A nanobody on the helical face of an archaeal PIN domain-containing protein

The surface in question is a mostly helical patch on a PIN domain-containing protein from Archaea. Greasy and aromatic side chains fill much of it, with acidic residues set among them. The binder is a nanobody, a single antibody domain that reaches its target through three loops, CDR1, CDR2 and CDR3. Every structure and outcome below is a computer prediction, and none has been tested in the laboratory.

Target sequence: MIEFVLDSYAIIEFLKGNKKFEKYFDEGKSVTTKLQMAEVYFNVLRDFGELMAEYDYDSLIGFEHPLSDETIKGAMRKRLELKQKGKDISYADAIGYQLSLDLKAKFITGDNEFRDLENVIFIK
Starting nanobody sequence: EVQLVESGGGLVQPGGSLRLSCAASGYTFKHYSYGWYRQAPGKGREFVAAISRRGITLYADSVKGRFTISRDNSKNTVYLQMNSLRAEDTAVYYCAANLFLLGGPLYWGQGTQVTVSS

Numbering simply runs along each chain as shown, not by an antibody scheme. In the starting model, CDR3 does much of the greasy work: F100 lies against the target's F14, L15, F25 and L60, while L102 reaches its L15, V44, F48 and M52. CDR2 lines up along the target's Y55 and D58, and R53 forms a salt bridge with its E27. Each trial below changes the parent, meaning the best design so far.

Trial 1. In CDR1 the mutation is Y34→A, and in CDR3 they are L102→I/G103→D. How does the trio compare with the parent?
Result: It is predicted to bind far worse, so the parent stays. L102 touches the target's L15, V44, F48 and M52 and has a backbone hydrogen bond to D56; I102 loses L15 and that bond. G103 shares a backbone-to-backbone hydrogen bond with L15, which D103 lacks. Position 34 only grazes Y55 either way. A charged side chain probably sits poorly beside F14 and L15, but the trial cannot divide the blame.

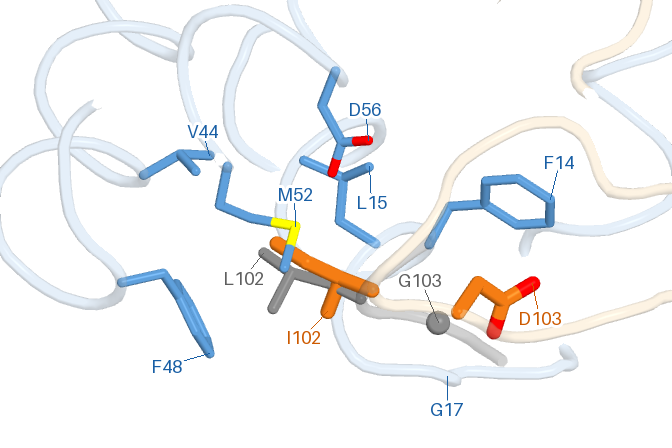
Close-up of L102→I and G103→D, with old side chains gray, new ones orange and the target's F14, L15, G17, V44, F48, M52 and D56 blue. Each close-up shows one of several predicted models, with close polar atoms joined by dashes; only those that persist from model to model count as bonds in the text.

Trial 2. What if G103 in CDR3 changes alone, by G103→A?
Result: Predicted affinity is higher, and A103 joins the parent. The backbone bond with the target's L15 remains, and the new methyl group rests on F14 and L15. Nearby, the binder's L106 now touches E22. A small nonpolar group plausibly suits this greasy spot.

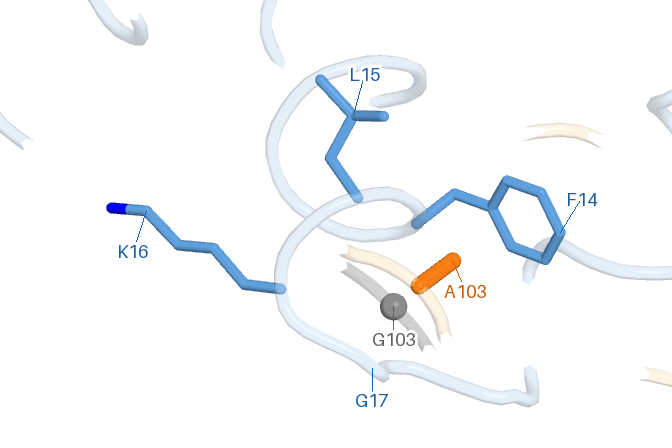
Close-up of G103→A, with the target's F14, L15, K16 and G17.

Trial 3. Two CDR2 mutations and one in CDR3 arrive together: S52→I/R54→N/F100→D. What becomes of the complex?
Result: The trio is predicted to bind far worse, and the parent is kept. The model no longer places these three residues with confidence, so their new contacts cannot be read. In the parent, S52 and R54 both engage the target's D58, and F100 fills a pocket lined by F14, L15, F25 and L60. Putting a negative charge in place of that aromatic ring is a likely problem, though the other two changes may contribute.

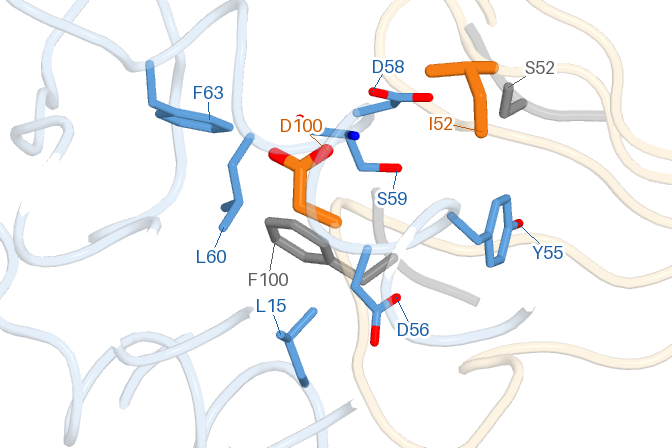
Close-up of F100→D and S52→I, with the target's L15, Y55, D56, D58, S59, L60 and F63.

Trial 4. CDR1 takes T28→N/H31→R while CDR2 takes R54→S. Does the parent hold its place?
Result: It does not; the new design is predicted to bind better, and all three mutations carry forward. H31 merely brushes the target's E27, whereas R31 packs against it and forms a salt bridge. R54 gives up its own salt bridge with D58 and its contact with I61, but S54 keeps the backbone hydrogen bond to D58 and adds a side-chain one. Position 28 has no steady contact before or after. Opposite charges at R31 and E27 offer a reasonable explanation, not a proven one, since the mutations came together.

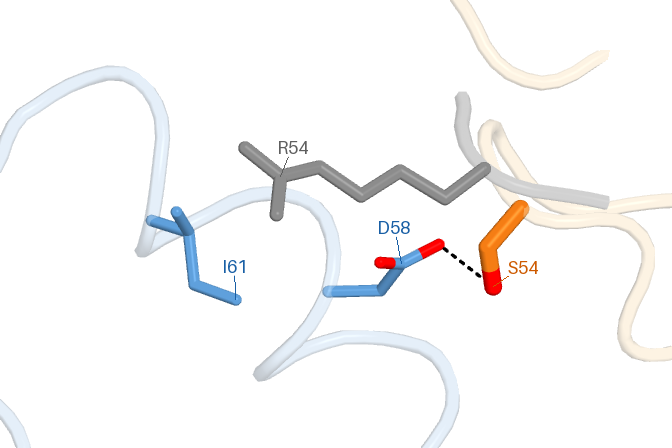
Close-up of R54→S, with the target's D58 and I61.

Trial 5. How does the parent fare against R53→Y in CDR2 with L99→F/L101→P in CDR3?
Result: The triple mutant is predicted to bind far worse, so nothing is carried forward. Y53 keeps its backbone bond to the target's D58 but loses the salt bridge with E27. F99 leaves F25 and S59 for Y55. P101 still packs on M52 and Y55, yet the backbone bonds to D56 from positions 101 and 102 both vanish. Proline's rigid backbone may be part of the cause; this trial alone cannot say.

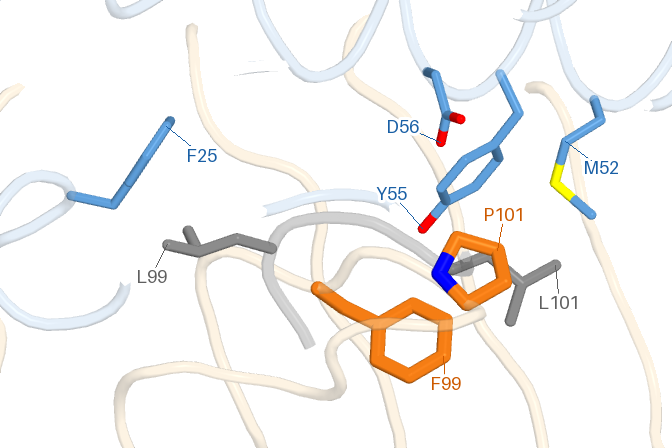
Close-up of L101→P and L99→F, with the target's F25, M52, Y55 and D56.

Trial 6. And if the same CDR3 position receives an aromatic ring, L101→F, with nothing else altered?
Result: Predicted affinity is higher, and F101 enters the parent. The position's listed contacts do not change: packing on the target's M52 and Y55, and a backbone hydrogen bond to D56. Around it, S52 regains packing on D58 and L58 reaches M52. The larger, aromatic side chain probably covers M52 and Y55 more fully.

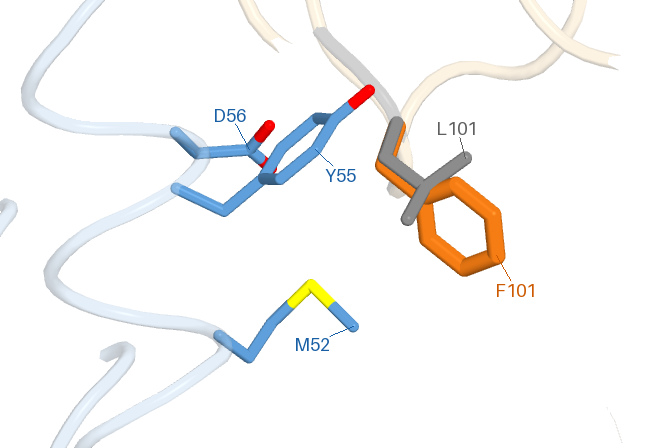
Close-up of L101→F, with the target's M52, Y55 and D56.

Trial 7. Three side chains are trimmed at once, I56→T/L58→V in CDR2 and F100→L in CDR3. What does the smaller set do?
Result: It is predicted to bind far worse, and the parent remains. T56 loses the target's E54 but keeps Y55, and V58 still touches L51, M52 and Y55. L100 loses F25 and F63. A new hydrogen bond from S33 to S59 does not make up for this. Lost greasy bulk is a fair suspicion, with the shares unresolved.

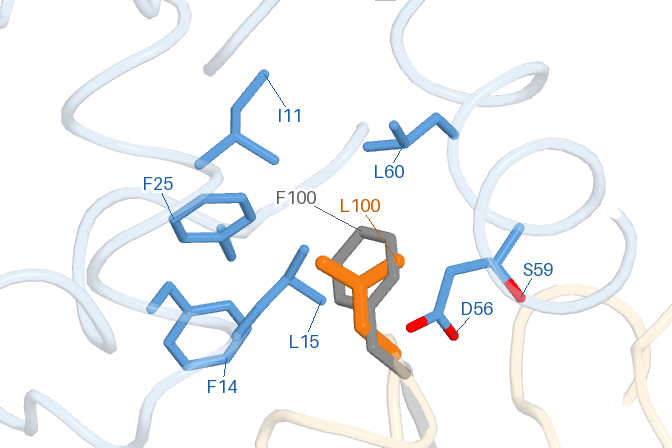
Close-up of F100→L, with the target's I11, F14, L15, F25, D56, S59 and L60.

Trial 8. Would a slightly longer polar side chain in CDR2, S52→N, shift the balance?
Result: Hardly at all; predicted binding is about the same, and the parent keeps S52. N52 retains the side-chain hydrogen bond to the target's D58 and adds one to the backbone of Y55. In exchange, the backbone bonds from R53 and S54 to D58 disappear. These gains and losses may roughly cancel.

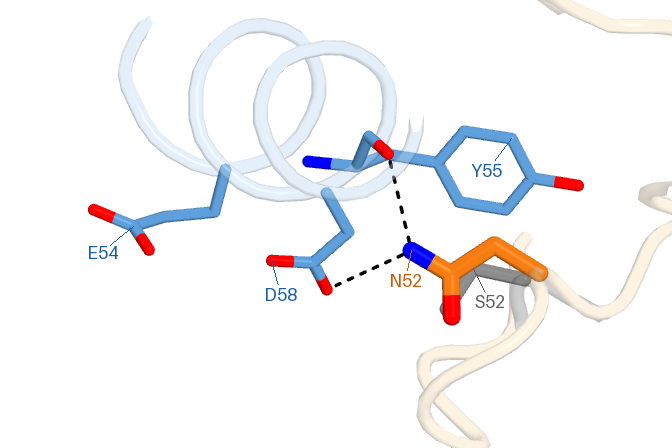
Close-up of S52→N, with the target's E54, Y55 and D58.

Trial 9. A hydroxyl group is added in CDR3 by A103→S. Does it matter?
Result: The prediction shows no real difference, so A103 stays. A103 touches the target's F14, and S103 touches F14 and L15. Both side chains are small, which fits their similar standing.

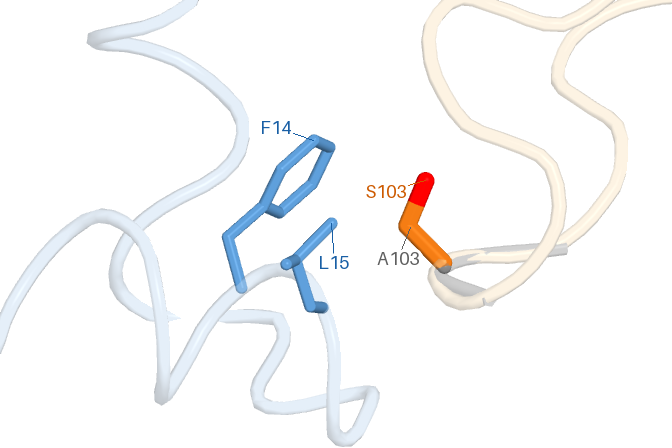
Close-up of A103→S, with the target's F14 and L15.

Trial 10. In CDR2, L58→T swaps a greasy side chain for a smaller, more polar one. Which version comes out ahead?
Result: The parent does, as T58 is predicted to bind worse. L58 packs on the target's L51, M52 and Y55, while T58 only skims L51 and Y55. Less greasy surface is the likely reason, and here a single mutation carries the whole effect.

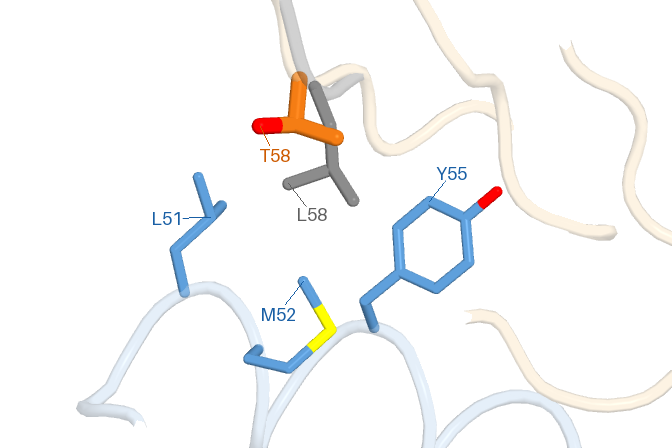
Close-up of L58→T, with the target's L51, M52 and Y55.

Trial 11. What follows from L58→I in CDR2 together with L99→G/L102→V in CDR3?
Result: Predicted affinity is far lower, and the parent is unchanged. I58 keeps all of L58's contacts. G99 holds the backbone bond to the target's S59 but has no side chain to lay on F25. V102 keeps L15, F48 and the backbone bond to D56, while losing V44 and M52. The thinner greasy contact in CDR3 may explain much of the drop, though no single mutation can be singled out.

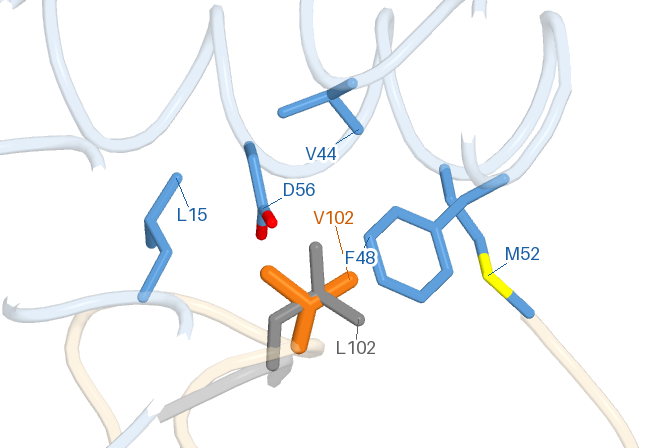
Close-up of L102→V, with the target's L15, V44, F48, M52 and D56.

Trial 12. CDR1 changes by R31→L/Y34→R and CDR2 by R53→E. How does this redistribution of charge score against the parent?
Result: It is predicted to bind worse, so the parent stands. L31 rests on the target's E27 and G62 but cannot form R31's salt bridge. R34, like Y34, just grazes Y55, and E53 keeps the backbone bond to D58. Removing positive charge at 31 and adding negative charge at 53, close to acidic E27 and D58, probably hurts.

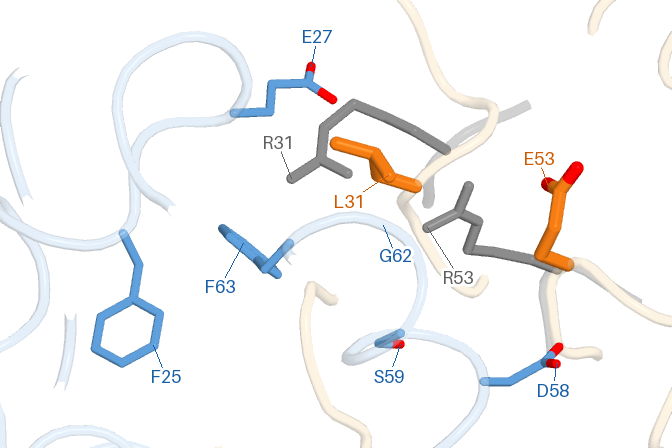
Close-up of R31→L and R53→E, with the target's F25, E27, D58, S59, G62 and F63.

Trial 13. Can aromatic residues serve in all three loops, with R31→Y in CDR1, L58→F in CDR2 and F101→Y in CDR3?
Result: The combination is predicted to bind worse, leaving the parent in place. Y31 hydrogen-bonds to the backbone of the target's F25 and E27 and packs on D26, E27 and F63, but the salt bridge is gone. F58 loses Y55. Y101 has the same listed contacts as F101. The lost charge pairing is one candidate cause; the contacts do not settle it.

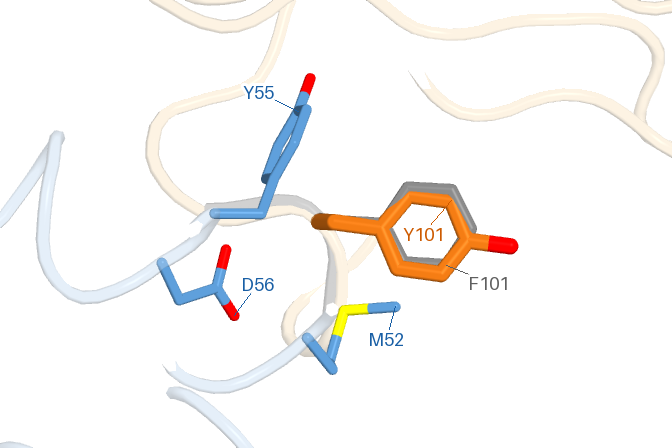
Close-up of F101→Y, with the target's M52, Y55 and D56.

Trial 14. What does F101→P do in CDR3 when tested by itself?
Result: It is predicted to bind far worse, and F101 is retained. P101 still packs on the target's M52 and Y55, but the backbone bonds to D56 from 101 and 102 are lost, along with F100's contact with F63 and L102's with V44. A103 regains a backbone bond with L15, which is not enough. Proline's restricted backbone probably disturbs the loop.

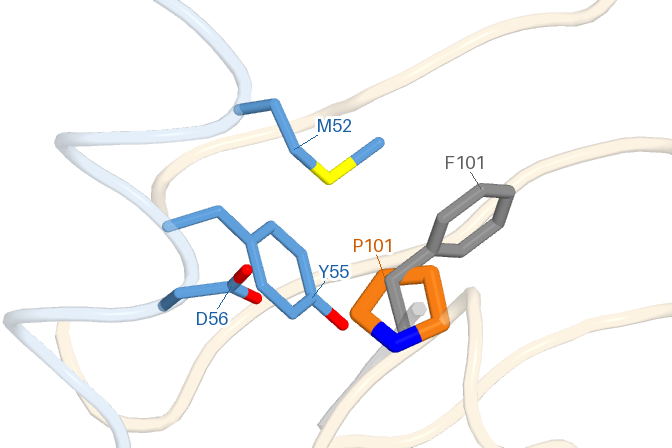
Close-up of F101→P, with the target's M52, Y55 and D56.

Trial 15. D58 on the target is acidic, so how does a positive side chain in CDR2, S52→K, perform?
Result: Predicted affinity is far lower, and the parent keeps S52. K52 packs on the target's Y55 and D58 and hydrogen-bonds to S59, but S52's hydrogen bonds to Y55 and D58 are missing. R53 and S54 also lose their backbone bonds to D58, and A50 loses Y55. The longer side chain perhaps disrupts this close-fitting stretch; no salt bridge appears in return.

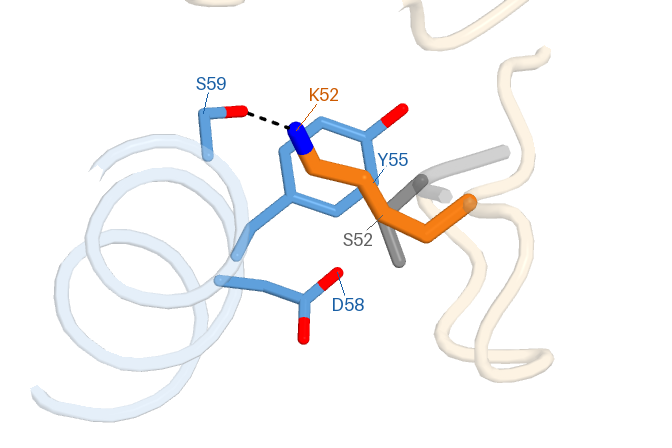
Close-up of S52→K, with the target's Y55, D58 and S59.

The best design overall is therefore the parent left by trial 6, carrying T28→N/H31→R/R54→S/L101→F/G103→A. It is predicted to bind far better than the starting nanobody.

Final nanobody sequence: EVQLVESGGGLVQPGGSLRLSCAASGYNFKRYSYGWYRQAPGKGREFVAAISRSGITLYADSVKGRFTISRDNSKNTVYLQMNSLRAEDTAVYYCAANLFFLAGPLYWGQGTQVTVSS

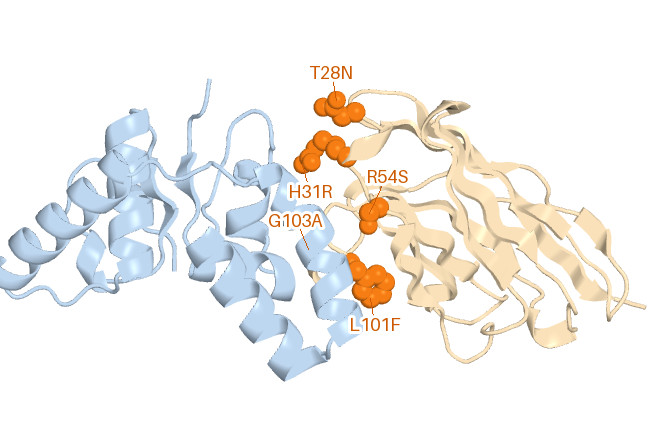
The whole final complex, with the target pale blue, the binder pale orange and the side chains that differ from the start shown as orange spheres.

What does this target want from a binder? The predictions favor a greasy CDR3. Position 101 does best with F, ahead of L, and proline there is clearly disfavored. Position 103 wants something small, with A or S about equal and A ahead of G. F100, L99 and L102 look worth keeping, since every replacement tried sits in a losing design, though always beside other mutations. In CDR2, L58 should stay greasy: T alone is worse, while V, I and F were tried only in losing combinations. Position 52 favors a small polar side chain, S or N, that can hydrogen-bond to the target's D58, and K is best avoided. In CDR1, R31 appears to suit the target's acidic E27, though its arrival and its replacements all came with other changes. Finally, negative charge is a doubtful choice on this surface: D100, D103 and E53 each appear in a losing group, but none was tested alone.